The target was a pentapeptide repeat-containing protein from Chloroflexota.

Target sequence: MANQQHLDLLKQSVHVWNQWRQEHPNILPDLSHSDLSWACLSNADLSGVNLNGVDFTWADLYRANLIKANLSQANLSGADLSGTHLCRANLDGADLNGALLYRANLRDTDLSQTNLQKAVLEETVLN

Starting nanobody (VHH), numbered sequentially along the chain: EVQLVESGGGLVQAGGSLRLSCVASGITLERRGVAWYRQPPGNERDWVATIQRGETNYADSVKGRFTVSRDNAKNTLYLQMNSLEPEDTATYYCWDNRDEIWGQGTLVTVSS

Structure prediction before any mutation:
Amino acid sequence: MANQQHLDLLKQSVHVWNQWRQEHPNILPDLSHSDLSWACLSNADLSGVNLNGVDFTWADLYRANLIKANLSQANLSGADLSGTHLCRANLDGADLNGALLYRANLRDTDLSQTNLQKAVLEETVLN
Amino acid sequence: EVQLVESGGGLVQAGGSLRLSCVASGITLERRGVAWYRQPPGNERDWVATIQRGETNYADSVKGRFTVSRDNAKNTLYLQMNSLEPEDTATYYCWDNRDEIWGQGTLVTVSS
Repeated sequence: MANQQHLDLLKQSVHVWNQWRQEHPNILPDLSHSDLSWACLSNADLSGVNLNGVDFTWADLYRANLIKANLSQANLSGADLSGTHLCRANLDGADLNGALLYRANLRDTDLSQTNLQKAVLEETVLN
Repeated sequence: EVQLVESGGGLVQAGGSLRLSCVASGITLERRGVAWYRQPPGNERDWVATIQRGETNYADSVKGRFTVSRDNAKNTLYLQMNSLEPEDTATYYCWDNRDEIWGQGTLVTVSS
């Protein structure tokens, strides 16, 4: 379950969150099972974050850093993931139905258990 | 070119109210994460309020006194500031998270 202090910090602003991440690189944030539907998280540093079961439905994740993030069982349906860095993210059981993945980097990411129905994959890096 | 222009600042007595505006050009504010920040004299820029699609969030120091809103037809972000205190004296900035753009700021001075 999410650490409420981490969730509150992210909800302040991405700028505050990113600053905090830089100042505390040894803290592993836990945002698991949180409701972040419709959240405006463009440019957020979510690398390595526990996002298991998170609700990112319709979230704006434009150019977010999700490298090595745990997004297993996450709902990303309708999310804007354009330009995201998703290398080595765990997307097992994730729902990306209708997500925008234009120019997203999914290198080294296993998509075999991921719902990509209606996802927009133009210029997406998949190998 | 993306620009954010703040206005509405000025001198106000403690207990008074002001409404700040932030007009965007080069982008459409609808569905964007946008925020107000403030920089008190000689201090760091502090987060004040965020409006995201469907949700608003406020710093504890302003909760209940300040309200963020947006008018999509005018492409404008507002900050309604009520029950102003001298500690609210600062230059107020709007911020567009997606393009990472600051406005130029508008000064609010609250006299005791």

All structures and outcomes described here were computed predictions, and none was measured in an experiment.

## Variant 1

Serine in place of Thr50 and aspartate in place of Arg98 on the binder sent predicted binding far below that of the starting design, the initial reference. No reliable pose was obtained. Thr50, in CDR2, had hydrogen-bonded to the backbone of target Gln12. Arg98, in CDR3, had formed salt bridges with target Asp60 and Asp80, rested against Ser42 and Tyr62, and hydrogen-bonded through its backbone to Asn43. Aspartate would probably be repelled by the acidic pair, although neither mutation was tested alone.

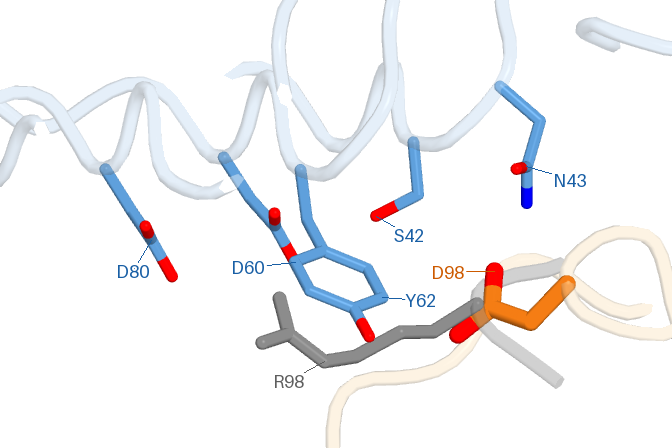
Aspartate (orange) in place of binder Arg98 (gray), with target Ser42, Asn43, Asp60, Tyr62 and Asp80 (blue). These views use one predicted model apiece and draw its polar contacts as dashes; only those that persist from model to model count as bonds in the text.

## Variant 2

Once the binder carried isoleucine in place of Arg31, lysine in place of Arg53 and glutamine in place of Glu55, predicted affinity was lower, and the pose was uncertain. Arg31 (CDR1) had only grazed target Cys40, while Arg53 (CDR2) had lain against target Trp38. Glu55 (CDR2) had formed a salt bridge with target Lys11, which neutral glutamine could not preserve; this may have contributed.

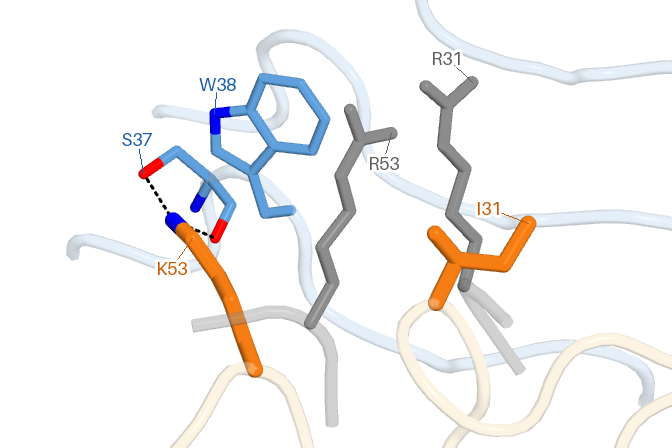
Lysine in place of binder Arg53 and isoleucine in place of Arg31, with target Ser37 and Trp38.

## Variant 3

Benchmarked against the reference, the variant with isoleucine in place of Arg98 ranked far lower for predicted binding and could not be placed reliably. This single mutation isolated the importance of the arginine. A short, branched hydrocarbon presumably lacked both the reach and the charge to engage target Asp60 and Asp80.

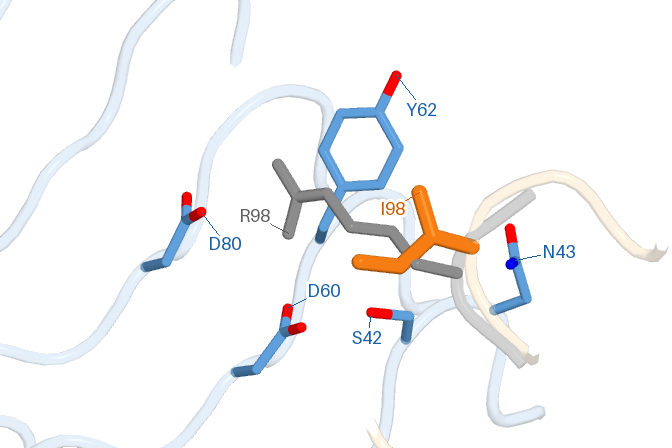
Isoleucine in place of binder Arg98, overlaid on the earlier pose, with target Asp60, Tyr62 and Asp80.

## Variant 4

Serine in place of Thr50 and lysine in place of Arg98 on the binder lowered predicted binding and left the pose unresolved. Both were conservative, retaining a hydroxyl and a positive charge, respectively. Lysine's single amino group may span target Asp60 and Asp80 less well than arginine's broad guanidinium, but an effect of serine near target Gln12 could not be excluded.

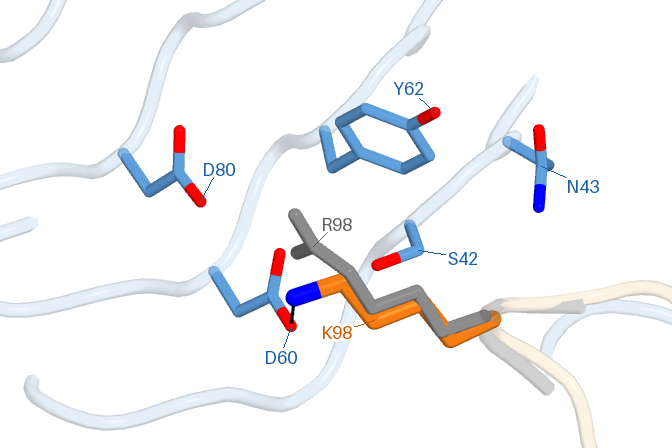
Lysine in place of binder Arg98, with target Asp60, Tyr62 and Asp80.

## Variant 5

With tryptophan in place of Arg31 and methionine in place of Glu100, the binder's expected affinity was much lower. No dependable complex emerged. Arg31 had made only marginal contact with target Cys40, and Glu100 (CDR3) had leaned on target Asn43. Both mutations exchanged charge for hydrophobicity, but these modest contacts did not explain so large a decline.

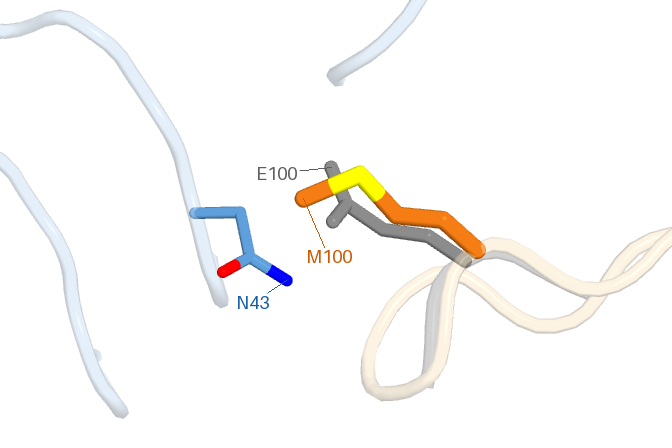
Methionine in place of binder Glu100, overlaid on the earlier pose, with target Asn43.

## Variant 6

The variant with leucine in place of Arg53 and tyrosine in place of Asn97 ranked far below the reference for predicted binding, with no trustworthy pose. Arg53 had contacted target Trp38. Asn97 (CDR3) had sat against target Val14 and hydrogen-bonded to the Ser42 backbone and, through its own backbone, to Asn43. An aromatic ring may have been too bulky there, although leucine's share remained unknown.

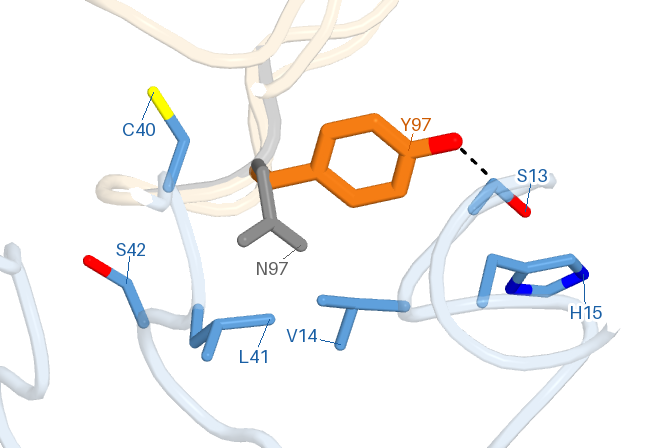
Tyrosine in place of binder Asn97, with target Val14, His15, Cys40 and Ser42.

## Variant 7

Tyrosine in place of Asn57 and aspartate in place of Asn97 on the binder raised predicted binding, and this variant became the reference. Whereas Asn57 (CDR2) had scarcely reached target Lys11, the larger tyrosine lay against both Lys11 and Gln12. Asp97 kept the backbone hydrogen bond to target Asn43 but lost the contacts with Val14 and Ser42. Binder Gln52 gained a hydrogen bond to the target Lys11 backbone and lost contact with Ala39. The added aromatic packing was a plausible cause, but the two mutations were not separated.

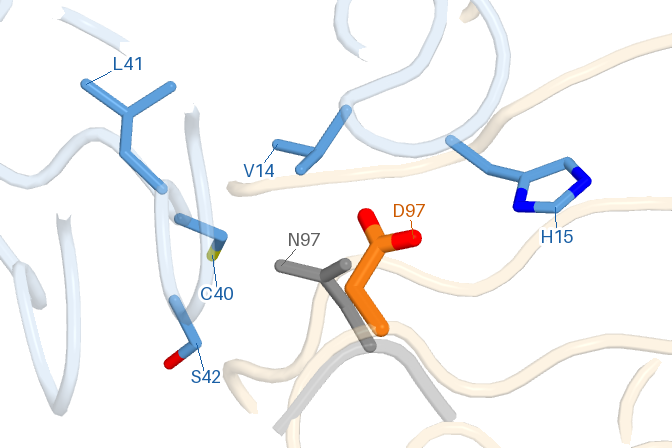
Aspartate in place of binder Asn97, with target Val14, His15, Cys40 and Ser42.

## Variant 8

Once the binder had serine in place of Arg32, phenylalanine in place of Tyr57 and aspartate in place of Glu100, modelled affinity fell sharply and the pose became unreliable. Arg32 (CDR1) had brushed target Cys40, Tyr57 had covered target Lys11 and Gln12, and Glu100 had adjoined target Asn43. The lost charge, missing hydroxyl and shortened acidic side chain could each have mattered.

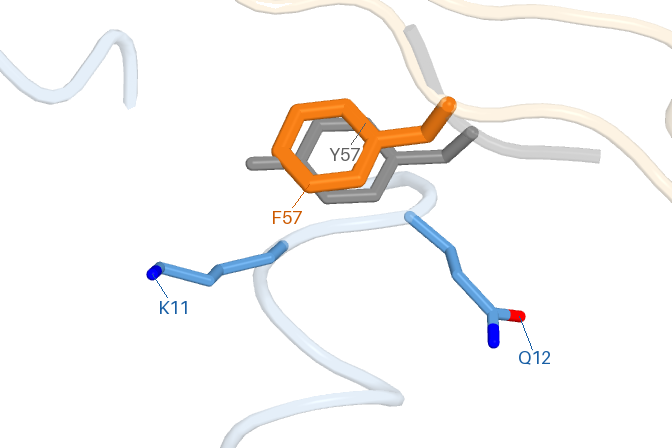
Phenylalanine in place of binder Tyr57, with target Lys11 and Gln12.

## Variant 9

Compared with the reference, the variant with phenylalanine in place of Gln52 (CDR2) ranked about equally for predicted binding and was not retained. Glutamine's hydrogen bonds to the backbones of target Lys11 and Cys40 gave way to ring packing against Lys11, Leu36 and Ala39. Binder Arg53 gained a salt bridge with target Asp35 and a hydrogen bond to Ser37, but approached the like-charged Lys11. Binder Trp95 and Trp102 lost contact with target His15. Gains and losses apparently cancelled.

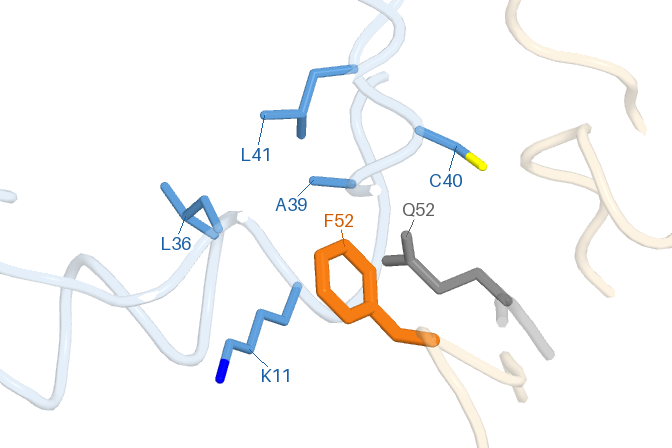
Phenylalanine in place of binder Gln52, with target Lys11, Leu36, Ala39 and Cys40.

## Variant 10

Histidine in place of Arg53 and valine in place of Tyr57 on the binder reduced predicted binding. Histidine stayed against target Trp38 but lacked arginine's hydrogen bond to the Ser37 backbone. Valine hardly reached target Lys11 and no longer met Gln12. Shorter reach at either position could have accounted for the decline.

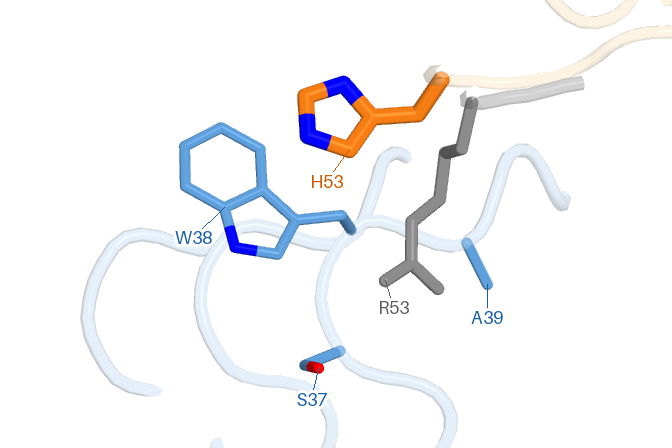
Histidine in place of binder Arg53, with target Ser37, Trp38 and Ala39.

## Variant 11

With methionine in place of Gln52, the binder's computed affinity was lower. Methionine preserved the packing against target Cys40 but not the hydrogen bonds to the Lys11 and Cys40 backbones. Binder Tyr57 also lost contact with target Gln12, while binder Arg31 settled against target Trp38. Unlike phenylalanine, methionine seemed to give up the polar contacts without finding new packing of its own.

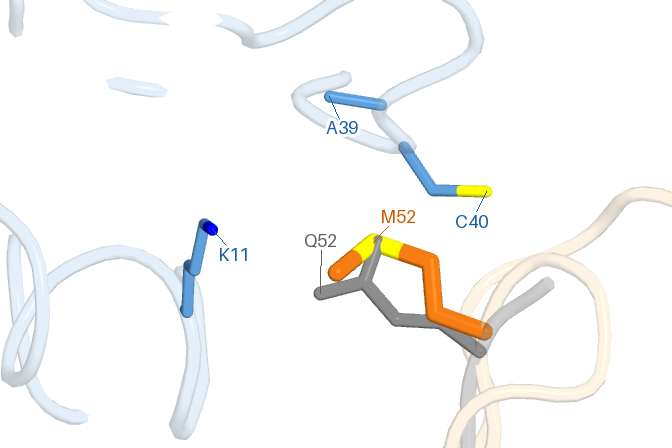
Methionine in place of binder Gln52, with target Lys11, Ala39 and Cys40.

## Variant 12

Against the reference, the variant with valine in place of Gln52 ranked lower for predicted binding. Valine likewise touched target Cys40 but could not hydrogen-bond to the backbone through its side chain, suggesting that hydrophobicity alone was insufficient at this position.

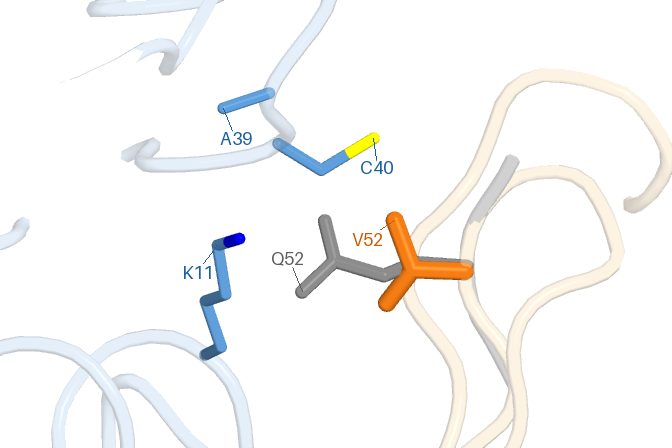
Valine in place of binder Gln52, with target Lys11, Ala39 and Cys40.

## Variant 13

Histidine in place of Trp95, in the binder's CDR3, increased predicted binding and was carried into the new reference. Tryptophan had rested on target His15, whereas histidine made no persistent contact with the target. The contacts therefore did not explain the gain, although the smaller ring might have eased crowding.

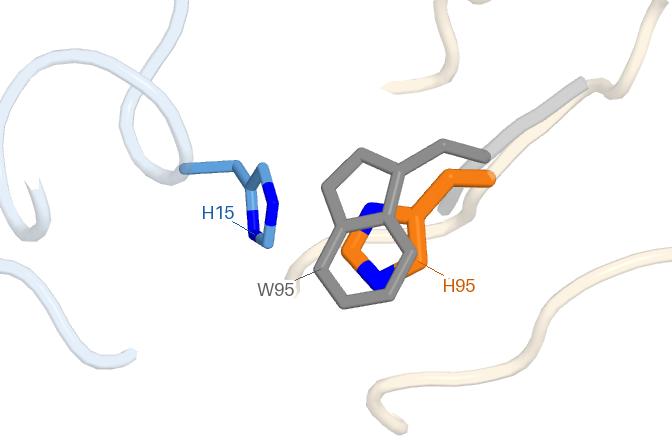
Histidine in place of binder Trp95, with target His15.

## Variant 14

Once leucine stood in place of binder Arg98, predicted affinity was far lower, and no credible pose was found. Like isoleucine, leucine offered a surface for packing but no charge to pair with target Asp60 and Asp80. This supported the inference that those salt bridges anchored the complex.

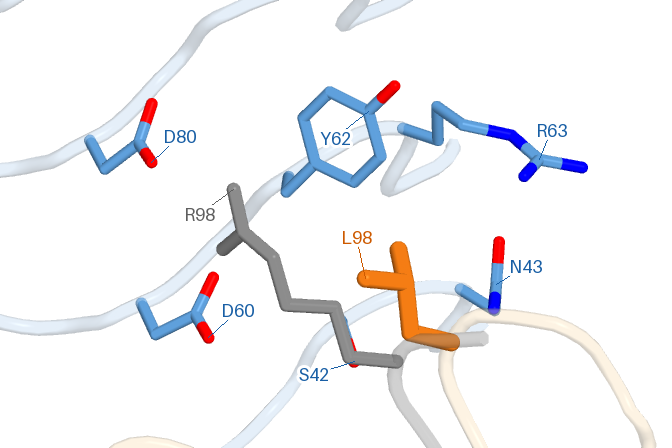
Leucine in place of binder Arg98, with target Asp60, Tyr62, Arg63 and Asp80.

## Variant 15

The variant with lysine in place of Arg53 ranked about level with the reference for predicted binding and was not adopted. Lysine maintained the contact with target Trp38 and hydrogen-bonded to both the backbone and side chain of Ser37. These bonds brought no evident benefit, and the two long, basic residues appeared interchangeable in this background.

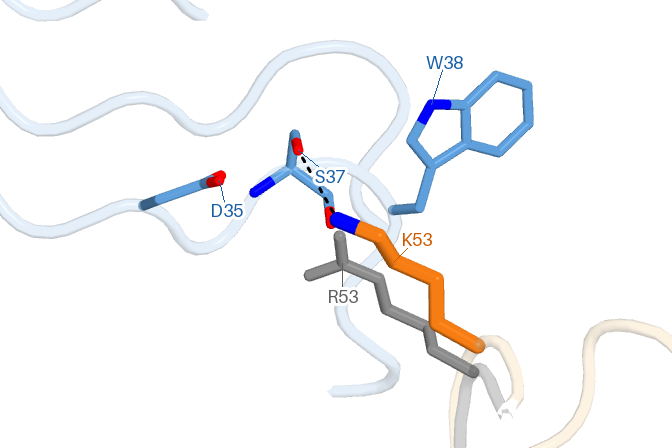
Lysine in place of binder Arg53, with target Asp35, Ser37 and Trp38.

## Variant 16

Asparagine in place of Thr50, phenylalanine in place of Gln52 and lysine in place of Arg53 on the binder raised predicted binding, and all three entered the reference. Asn50 kept the hydrogen bond to the target Gln12 backbone, added one to the Lys11 backbone and lay against Gln12. Phe52 traded glutamine's hydrogen bonds for packing with target Lys11, Leu36 and Ala39. Lys53 left target Trp38, forming a salt bridge with Asp35 and hydrogen bonds to the Asp35 and Ser37 backbones and the Ser37 side chain.

Elsewhere, binder Asp97 gained packing and a hydrogen bond to the backbone at target Val14, while binder Trp47 and Tyr57 lost contact with target Ser13 and Gln12, respectively. Phe52 and Lys53 had each been neutral alone, and Asn50 was never isolated, so the gain could have reflected asparagine or the combination. Possibly Asn50 restored the bond to target Lys11 that Phe52 forfeited.

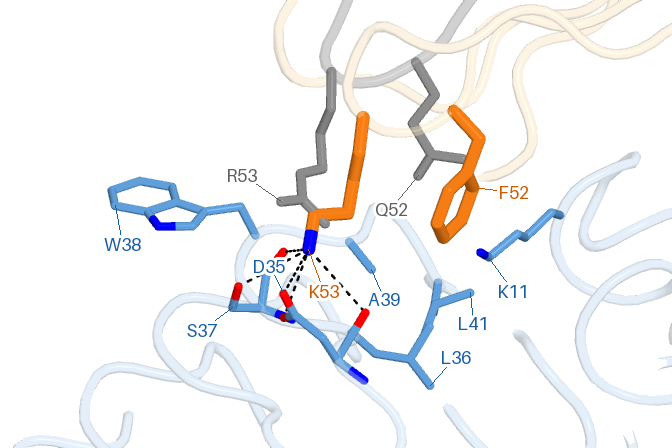
Phenylalanine in place of binder Gln52 and lysine in place of Arg53, with target Lys11, Asp35, Leu36, Ser37 and Ala39.

## Variant 17

With lysine in place of Asn50, glutamate in place of Asp97 and leucine in place of Arg98, the binder's expected affinity was much lower, and the reference stood. The pose was indeterminate. Longer side chains at binder positions 50 and 97 may have disturbed hydrogen bonds to target Lys11, Gln12 and Val14, but Leu98 alone had already caused a large predicted loss.

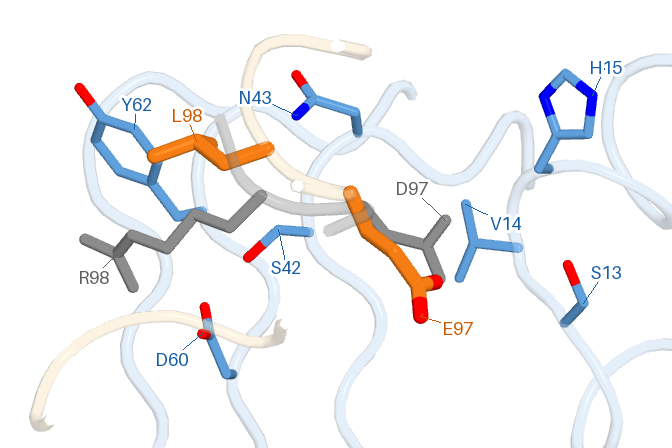
Leucine in place of binder Arg98 and glutamate in place of Asp97, with target Val14, Asn43, Asp60 and Tyr62.

## Resulting design and target preferences

Variant 16 was the best overall, with a confidently modelled interface and predicted binding far above that of the starting design. It carried the new residues Asn50, Phe52, Lys53, Tyr57, His95 and Asp97.

Final sequence: EVQLVESGGGLVQAGGSLRLSCVASGITLERRGVAWYRQPPGNERDWVANIFKGETYYADSVKGRFTVSRDNAKNTLYLQMNSLEPEDTATYYCHDDRDEIWGQGTLVTVSS

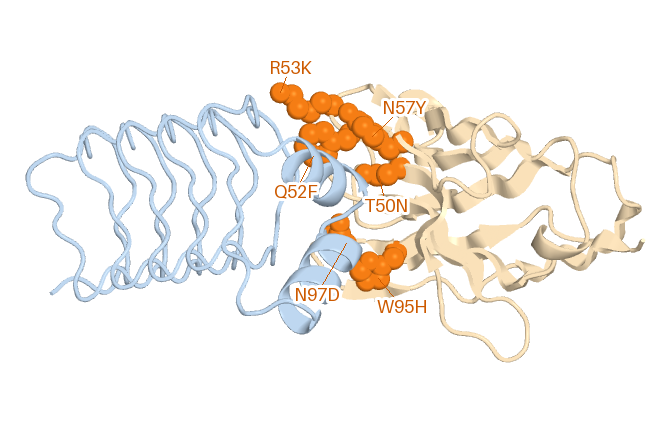
The whole final complex, with the target pale blue, the binder pale orange and side chains differing from the start as orange spheres.

The predictions most clearly favored arginine at binder position 98, paired with target Asp60 and Asp80. Beside it, they accommodated a short polar residue at 97, near target Val14 and Asn43. In CDR2, they favored a combination of an amide at 50 to bond with the target backbone, an aromatic ring at 52 against target Lys11, Leu36 and Ala39, a basic residue at 53 near target Asp35, and tyrosine at 57 against target Lys11. Histidine was preferred to tryptophan at 95. Binder framework residues Tyr37, Trp47 and Trp102 supplied aromatic contacts along the target segment from Gln12 to Val16, but were never varied.

The predictions argued against replacing Arg98, and against aliphatic residues at 52 that surrendered hydrogen bonds without adding packing. Bulk at 97, a small residue at 57 and changes to binder Glu55 or Glu100 warranted caution, although these were only tested alongside other mutations.